Changing a minibinder against a Spiribacter HPr kinase/phosphorylase domain protein

The target is an HPr kinase/phosphorylase C-terminal domain-containing protein from Spiribacter, possibly represented here by a single domain.

Target sequence: MTQIPGTLVSVNGRGILLRGAAGMGKSDTVLMLLRDGHQLIADDAVDVTIAAGQLTGRSPAGTPGLLCLRGPGLFDVTRRFGPEATATSASIDWAVELTRERRPATSQTDWQSVVIAGIRIPQIALSPDRPVAELIQVLEVGTCD

Starting binder: MSAAELRRRAQALLIEIAFEEPGSPESWARFRQLVRKLVRAPKFPPELLKEIEAFIAWREEQRRKQ

Here is the predicted structure of the unmutated complex.
């Protein structure tokens, strides 16, 4: 079991690891996803295990759905959004690196990869100036059909 | 055209818009509303593709004014 930095959310049954320095909009992204009915698994740090070749993430120390916000401090997601807004674990399927984007001549989506606990997963770099939460949701459209 | 095909087309257009030059706050507010229509509805909304096309035209007109 390995602990990594980041915030893990679940959108349409898929786990997305949010990475990036403090102040890059991770908490705002989480709040927008929660308002749209998605789930928080872990904020700030994620415990990672591998089962059957799949990465699984959990909240360290078993704290249910605490989210650190700059103003009010710790925020209890289950109290505010209900118990369905948190989950104890989720797969880690892809990642978002929140960073100031270096703008090349083209601004197309630039998929990369990252190795998490020895497993390679897809990653995309996004500027916090873009609609990150909405883009995540659009990328997860059509998980059925 | 199937609902799944329409959804994939709407998805592709919205992804493309999200990676264009940074928009105004109004542009991103409209973008967010369109995304919510796409992701919240249990069935593909019949008029969504036309709404996305209208949004693209609106963004183009805003660029022309600058």
């Amino acid at each position: 079991m390995t602990q990594i930095p980041g915030t893990l959310v679940s959108v349409n049954g898929r786990g997305i690891l949010l990475r990036g320095a403090a102040g890059m909009g991770k908490s705002d992204t989480v709040l927008m996803l929660l308002r749209d009915g998605h789930q928080l698994i872990a904020d700030d740090a994620v415990d990672v295990t591998i089962a059957a070749g799949q990465l699984t993430g959990r909240s360290p120390a078993g704290t249910p759905g605490l989210l650190c916000l700059r103003g009010p401090g710790l925020f209890d997601v289950t109290r505010r959004f209900g118990p369905e807004a948190t989950a104890t674990s989720a797969s880690i399927d892809w990642a978002v690196e929140l960073t100031r984007e270096r703008r090349p001549a083209t601004s197309q989506t630039d998929w990369q990869s990252v190795v998490i606990a020895g497993i390679r997963i897809p990653q995309i770099a996004l500027s916090p100036d873009r609609p990150v939460a909405e883009l995540i949701q659009v990328l997860e459209v059509g998980t059925c059909d | 055209m199937s609902a799944a095909e329409l959804r994939r087309r709407a998805q592709a257009l919205l992804i493309e818009i999200a990676f264009e030059e940074p928009g105004s706050p109004e542009s991103w507010a409209r973008f967010r509303q369109l995304v919510r229509k796409l992701v919240r509805a249990p069935k593909f909304p019949p008029e969504l593709l036309k709404e996305i096309e209208a949004f693209i035209a609106w963004r183009e007109e805003q660029r022309r004014k600058q």

All structures and binding outcomes below are computer predictions, and none has been measured.

1. Carrying the change of proline 46 to alanine, the binder is predicted to attach about as firmly as its parent, the starting design. Neither residue makes steady contact with the target from this position in the third helix. Elsewhere, binder Arg7 stops resting against target Val141, at no evident cost. The parent is kept.

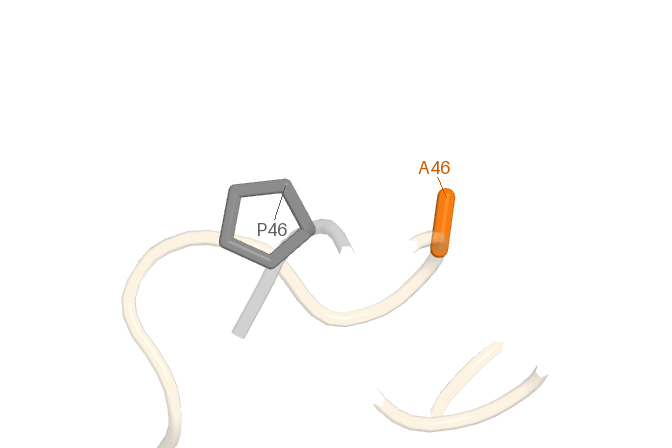
Proline 46 to alanine, with no target residue close enough to draw; close-ups show the old side chain in gray, the new in orange and target residues in blue. The close-ups each come from a single predicted structure, whose polar contacts are dashed; the text counts only contacts that most of the models share.

2. The variant combining leucine 14 to tryptophan with proline 22 to glutamate shows far poorer predicted binding and has no reliable pose. In the parent, Leu14 of the first helix grazes target Val138, while Pro22, in the following loop, has no lasting contact. The bulky indole may not fit, or the loop may need proline's rigidity; the pair cannot separate these possibilities. Both changes are dropped.

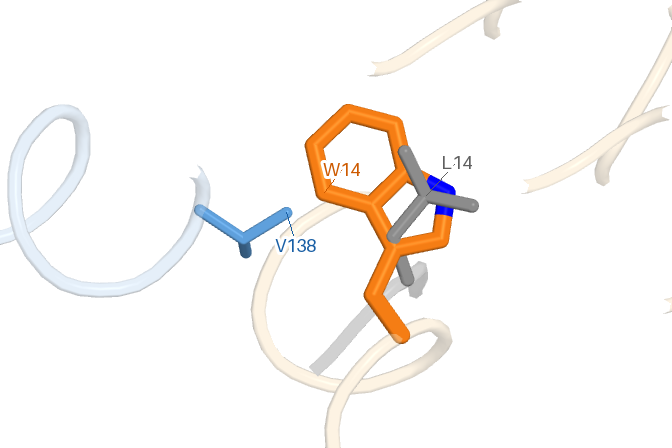
Leucine 14 to tryptophan, with target Val138.

3. With arginine 7 to valine and alanine 18 to glutamate applied, predicted binding is greatly reduced, and the binder cannot be placed with confidence. Both positions lie in the first helix. The parent's Arg7 touches target Val141 and forms a salt bridge with Asp145, while its Ala18 sits against target Leu135 and hydrogen bonds through its backbone to Arg130. Losing the bridge or pushing a carboxylate against a leucine could each be responsible. Neither change is kept.

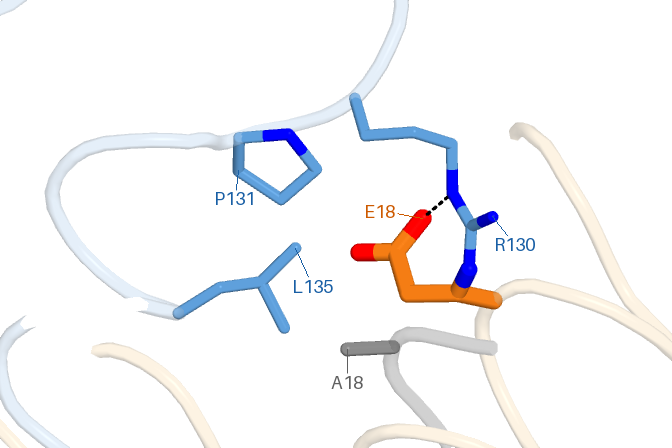
Alanine 18 to glutamate, with target Arg130, Pro131 and Leu135.

4. After alanine 18 to valine alone, the binder is expected to hold the target more loosely than the parent does. Valine preserves the backbone bond to target Arg130 and the contact with Leu135, so the contacts do not explain the loss. The site may have room for little more than a methyl group, and branched valine is also less suited to a helix. Alanine stays.

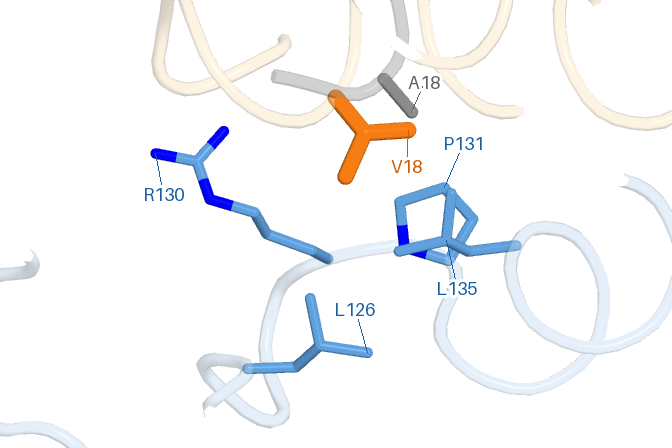
Alanine 18 to valine, with target Leu126, Arg130, Pro131 and Leu135.

5. Set against the parent, the arginine 40 to tyrosine variant is predicted to bind more weakly. Arg40, in the second helix, only brushes target Arg35 and Asp36. Tyrosine lies against Asp36 and hydrogen bonds to both its side chain and its backbone. These added contacts do not account for the decline, though a positive charge may suit the nearby aspartate better than a neutral ring. Arginine is retained.

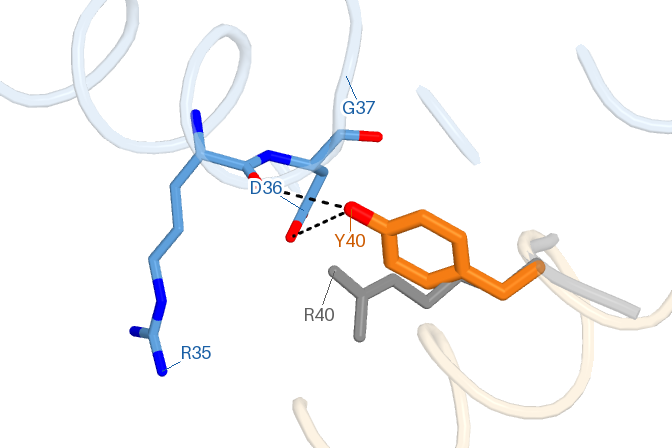
Arginine 40 to tyrosine, with target Arg35, Asp36 and Gly37.

6. Once leucine 38 is changed to phenylalanine, predicted affinity is higher. From the second helix, leucine reaches only target Val141, whereas the ring spans both Val138 and Val141. Binder Val39 also gains contact with Val141, and binder Ala18 with target Pro131. The larger side chain probably covers the two nonpolar valines more completely, shielding them from water. This variant becomes the parent.

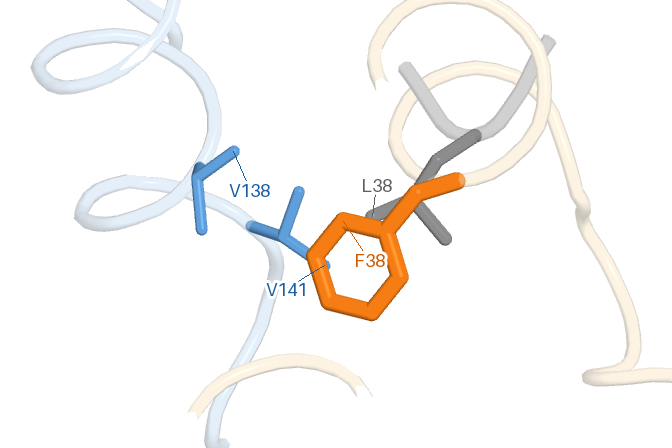
Leucine 38 to phenylalanine, with target Val138 and Val141.

7. Carrying arginine 36 to glutamate, the binder is expected to attach with much the same firmness. This second-helix change replaces a salt bridge to target Asp36 with two negative charges close together. However, binder Arg40, one turn along the helix, now pairs with that aspartate and plausibly compensates. The parent is unchanged.

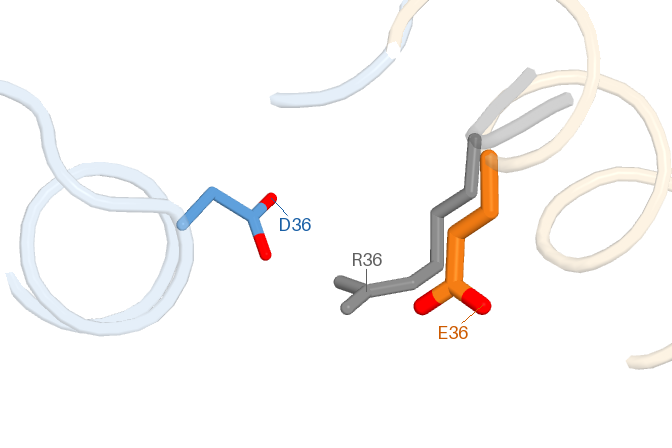
Binder arginine 36 to glutamate, with target Asp36.

8. The arginine 32 to glutamate variant shows much poorer computed binding, with no dependable docked arrangement. In the parent, Arg32 extends from the second helix to lie along target Glu134 and form a salt bridge with it. Reversing the charge probably turns attraction into repulsion. The same substitution is tolerated at position 36, so Glu134 appears to be the more demanding partner. Arg32 stays.

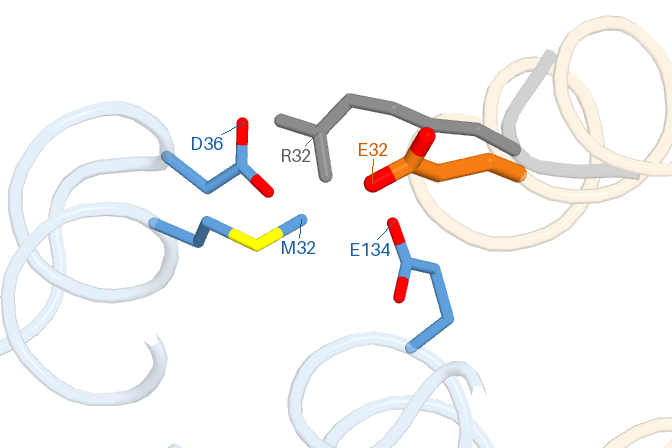
Binder arginine 32 to glutamate, overlaid on the parent's pose, with target Met32, Asp36 and Glu134.

9. With tryptophan 28 to arginine applied, predicted binding is enhanced. Tryptophan, early in the second helix, rests on target Pro131. Arginine keeps that contact and adds a salt bridge to target Glu134. Its long hydrocarbon stem can stand in for the ring while its charged tip reaches the carboxylate, a likely reason for the gain. The variant, which also carries Phe38, becomes the parent.

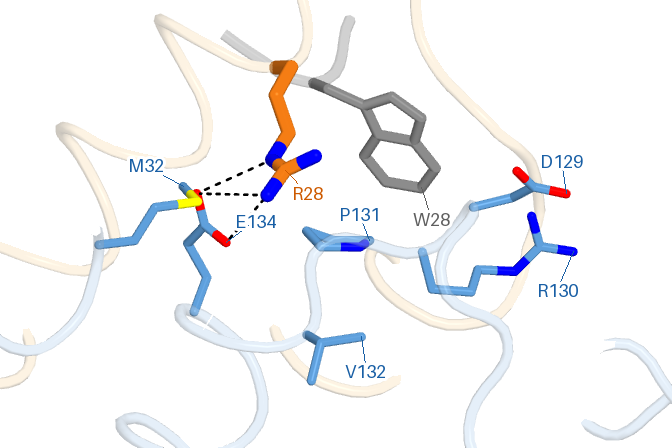
Tryptophan 28 to arginine, with target residues including Pro131 and Glu134.

10. After phenylalanine 19 to lysine, the binder is predicted to hold on about as tightly as the parent. At the end of the first helix, Phe19 nestles among target Thr109, Ile124, Leu126 and Leu135; lysine makes only a backbone hydrogen bond to Arg130. The binder also loses the contacts of Arg7 with target Val141 and Ala18 with Pro131, along with Arg28's bridge to Glu134. The contacts leave it unclear why so many losses cost so little. Phenylalanine is kept.

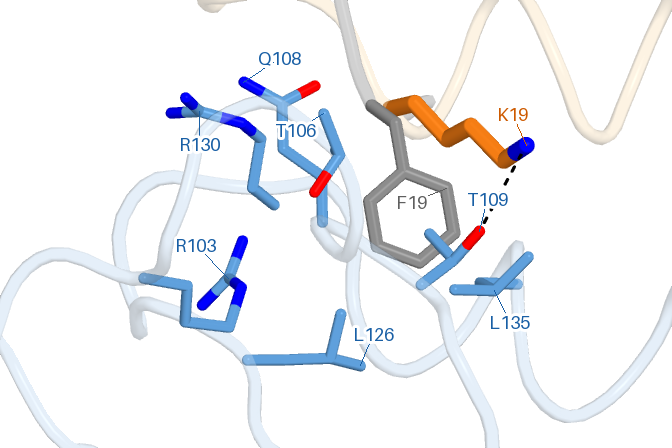
Phenylalanine 19 to lysine, with target residues including Thr109, Leu126, Arg130 and Leu135.

11. Compared with the parent, the variant pairing phenylalanine 19 to aspartate with valine 35 to leucine is predicted to bind more weakly. Aspartate leaves the hydrophobic cluster, touching target Gln108 and hydrogen bonding to Thr109. In the second helix, Val35 contacts target Glu134 and Val138, whereas leucine contacts Pro131, Glu134 and Leu135. The whole binder shifts, and its Leu14 and Ile15 lose hold of target Val138 and Leu135, respectively. Either change could drive this rearrangement, and both are discarded.

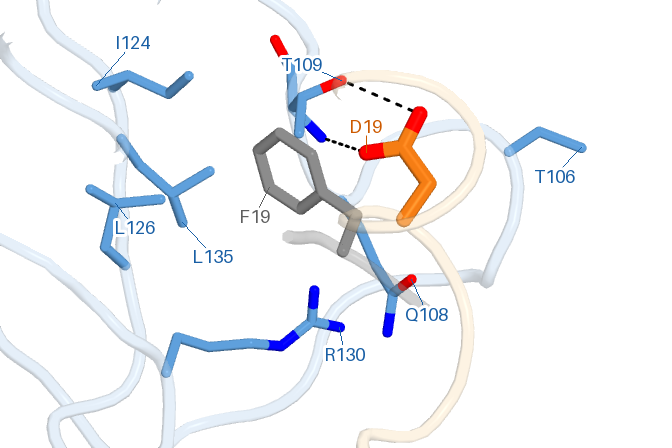
Phenylalanine 19 to aspartate, with target residues including Gln108, Thr109 and Leu135.

12. Once glutamine 11 to lysine and glutamate 16 to asparagine are in the first helix, affinity is expected to be higher. Gln11 touches target Val138 and hydrogen bonds to its backbone. Lysine lies across Val138 and Leu139 and bonds to the backbones of Leu139 and Val141, where its amine may suit carbonyls exposed at the end of a target helix. Position 16 gives up contact with target Ser107 and just grazes Gln108, while binder Ile15 gains Gln108 and Phe19 gains Ala105 and Thr106. The credit cannot be divided, and both changes pass into the new parent.

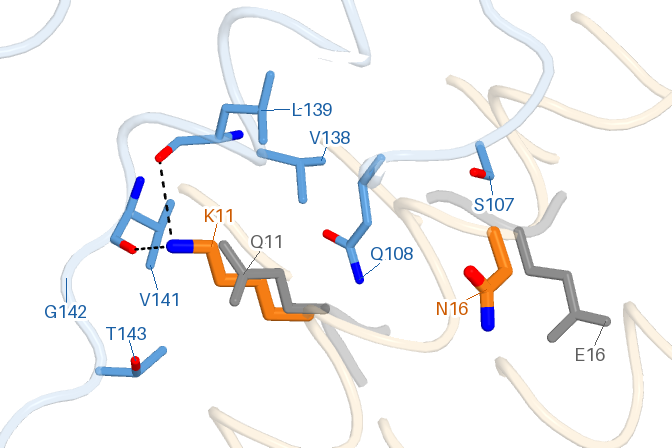
Glutamine 11 to lysine and glutamate 16 to asparagine, with target residues including Ser107, Gln108, Val138, Leu139 and Val141.

13. Carrying isoleucine 56 to valine, the binder is modelled as attaching with about equal firmness. The change trims one carbon from a third-helix residue that has no steady target contact in either form. A salt bridge appears between binder Glu21 and target Arg130 but brings no clear benefit. The parent stands.

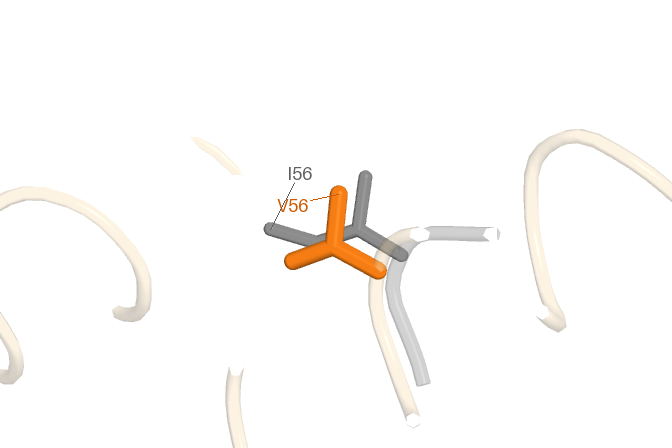
Isoleucine 56 to valine, with no target residue near enough to be shown.

14. The glutamate 21 to proline variant shows essentially unchanged predicted binding. Both residues only skim target Arg130 from the loop between the first two helices, which seems to accept proline's constraint. Binder Phe19 trades target Ala105 and Thr106 for Thr109, and binder Ile15 loses Gln108, suggesting some freedom in how this target loop is held. The change is not adopted.

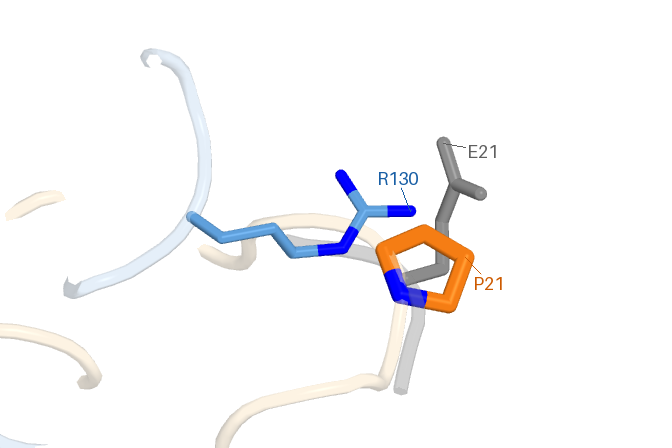
Glutamate 21 to proline, with target Arg130.

15. With phenylalanine 38 to glutamine applied, computed binding falls sharply, and no convincing pose emerges. The parent's ring covers target Val138 and Val141, where a polar amide would find little to hydrogen bond with. Phenylalanine outperforms leucine and glutamine fares badly, which suggests that this position depends on hydrophobic surface. Phe38 is retained.

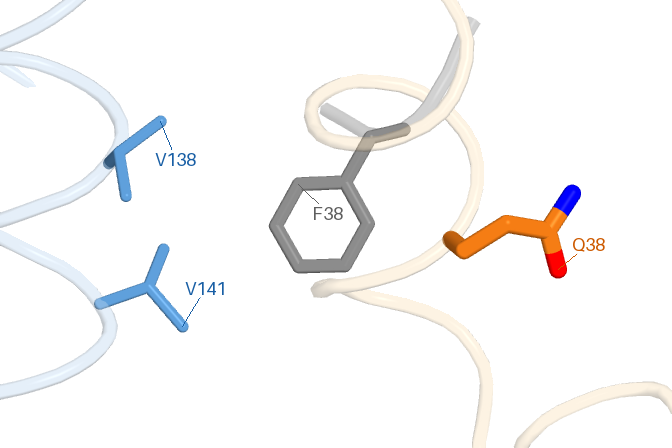
Phenylalanine 38 to glutamine, with target Val138 and Val141.

16. After alanine 12 to glutamate, the binder is expected to grip about as tightly as the parent. Alanine makes no lasting target contact from this part of the first helix, and glutamate only just reaches target Gln108. The charge can probably remain in water at the rim of the interface. The parent is kept.

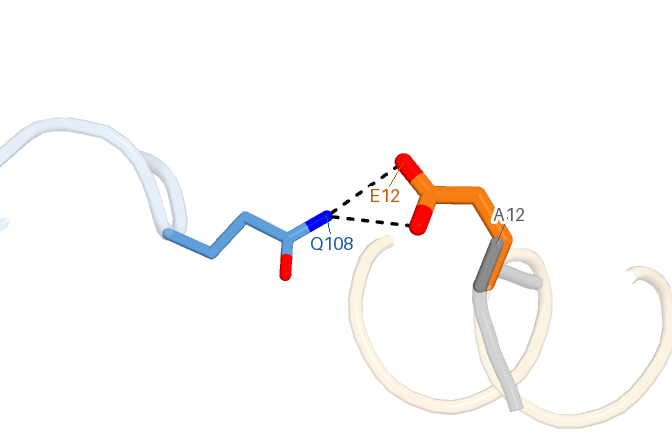
Alanine 12 to glutamate, with target Gln108.

17. Relative to the parent, the variant with lysine 11 to leucine and phenylalanine 19 to leucine is predicted to bind more weakly. Leu11 touches target Val138 and Gly142 but cannot make lysine's hydrogen bonds. Leu19 keeps the backbone bond to target Arg130 and touches Gln108 and Thr109, but misses Ile124, Leu126 and Leu135. Binder Phe38 also loses target Val138. Since lysine is tolerated at 19 in an earlier parent, the lost bonds at 11 may matter more, although neither change is tested alone. Both are dropped.

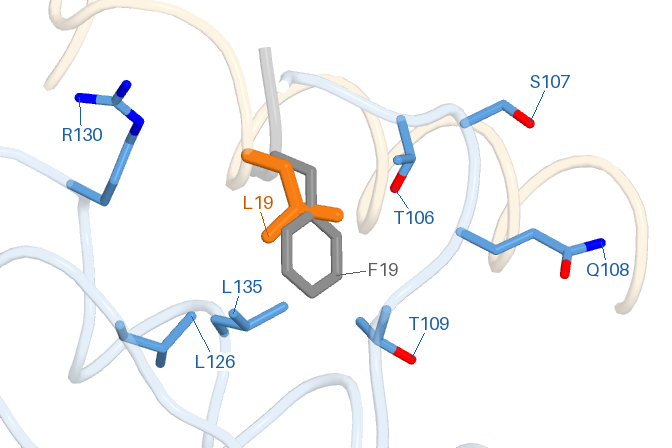
Phenylalanine 19 to leucine, with target residues including Gln108, Thr109, Leu126 and Leu135.

18. Once proline 22 is changed to glutamine, predicted affinity is about the same. This loop position exchanges contact with target Asp129 for Pro131, while binder Phe19 again swaps target Ala105 and Thr106 for Thr109. Proline thus seems dispensable, which casts more suspicion on Trp14 in variant 2, though glutamate at 22 could itself be repelled by Asp129. The parent remains.

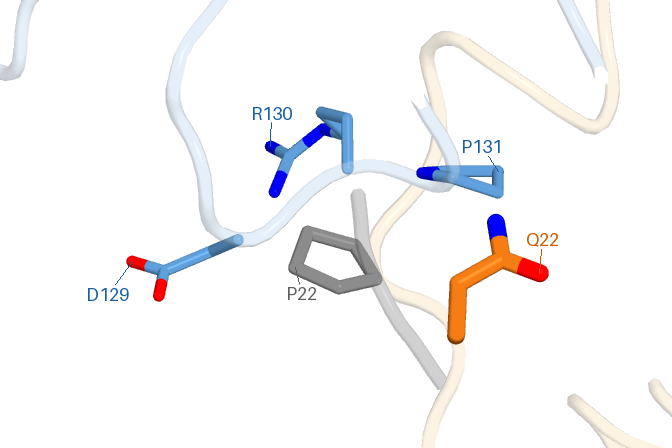
Proline 22 to glutamine, with target Asp129, Arg130 and Pro131.

19. Carrying glutamate 20 to valine, the binder is predicted to attach about as firmly as the parent. This loop residue hydrogen bonds to target Arg130 through its backbone, which valine does equally well, so the side chain probably matters little. Binder Phe19 loses contact with target Ala105 without evident penalty. The change is not carried forward.

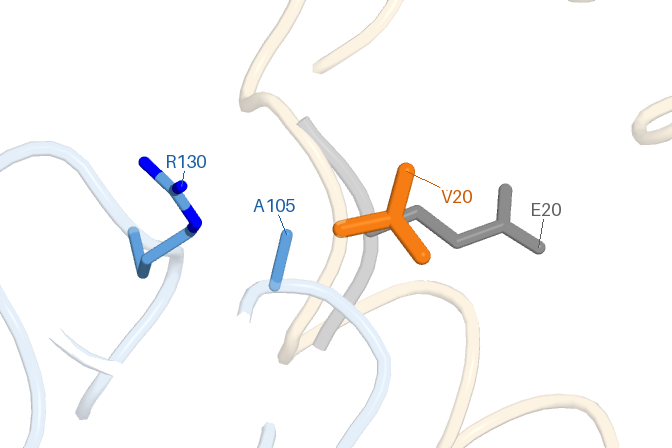
Glutamate 20 to valine, with target Ala105 and Arg130.

The best design is variant 12, which combines glutamine 11 to lysine, glutamate 16 to asparagine, tryptophan 28 to arginine and leucine 38 to phenylalanine. It has a confidently modelled interface and is predicted to bind far better than the starting design.

Final binder: MSAAELRRRAKALLINIAFEEPGSPESRARFRQLVRKFVRAPKFPPELLKEIEAFIAWREEQRRKQ

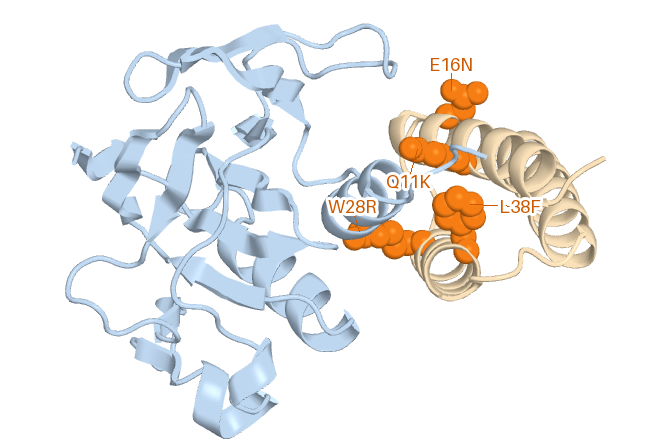
The final complex, with the target in pale blue, the binder in pale orange and side chains that differ from the start as orange spheres.

The predictions favor a binder that covers the target's nonpolar stretch of Leu135, Val138, Leu139 and Val141 with closely fitted side chains. A large hydrophobic residue at binder position 38 has the clearest support, and alanine is preferred to valine at 18. Binder Leu14, Ile15, Phe31, Val35 and Val39 supply the surrounding packing, though none is tested alone. Phe19 reaches target Ile124, Leu126 and Leu135, but its replacement by lysine is tolerated.

Around this core, the predictions favor arginines at binder positions 28 and 32, facing target Glu134, and lysine at 11, bonding to the target backbone, with its benefit seen only alongside Asn16. The binder backbone at 19 and 20 engages target Arg130. Positions 12, 20, 21, 22, 36, 46 and 56 each accept a substitution with little predicted effect.

The changes to avoid are a negative charge at 32, a polar residue at 38, added bulk at 18 and tyrosine at 40. Tryptophan at 14, valine at 7, leucine at 11 or 35, and aspartate or leucine at 19 also warrant caution, although each is seen only in a paired change.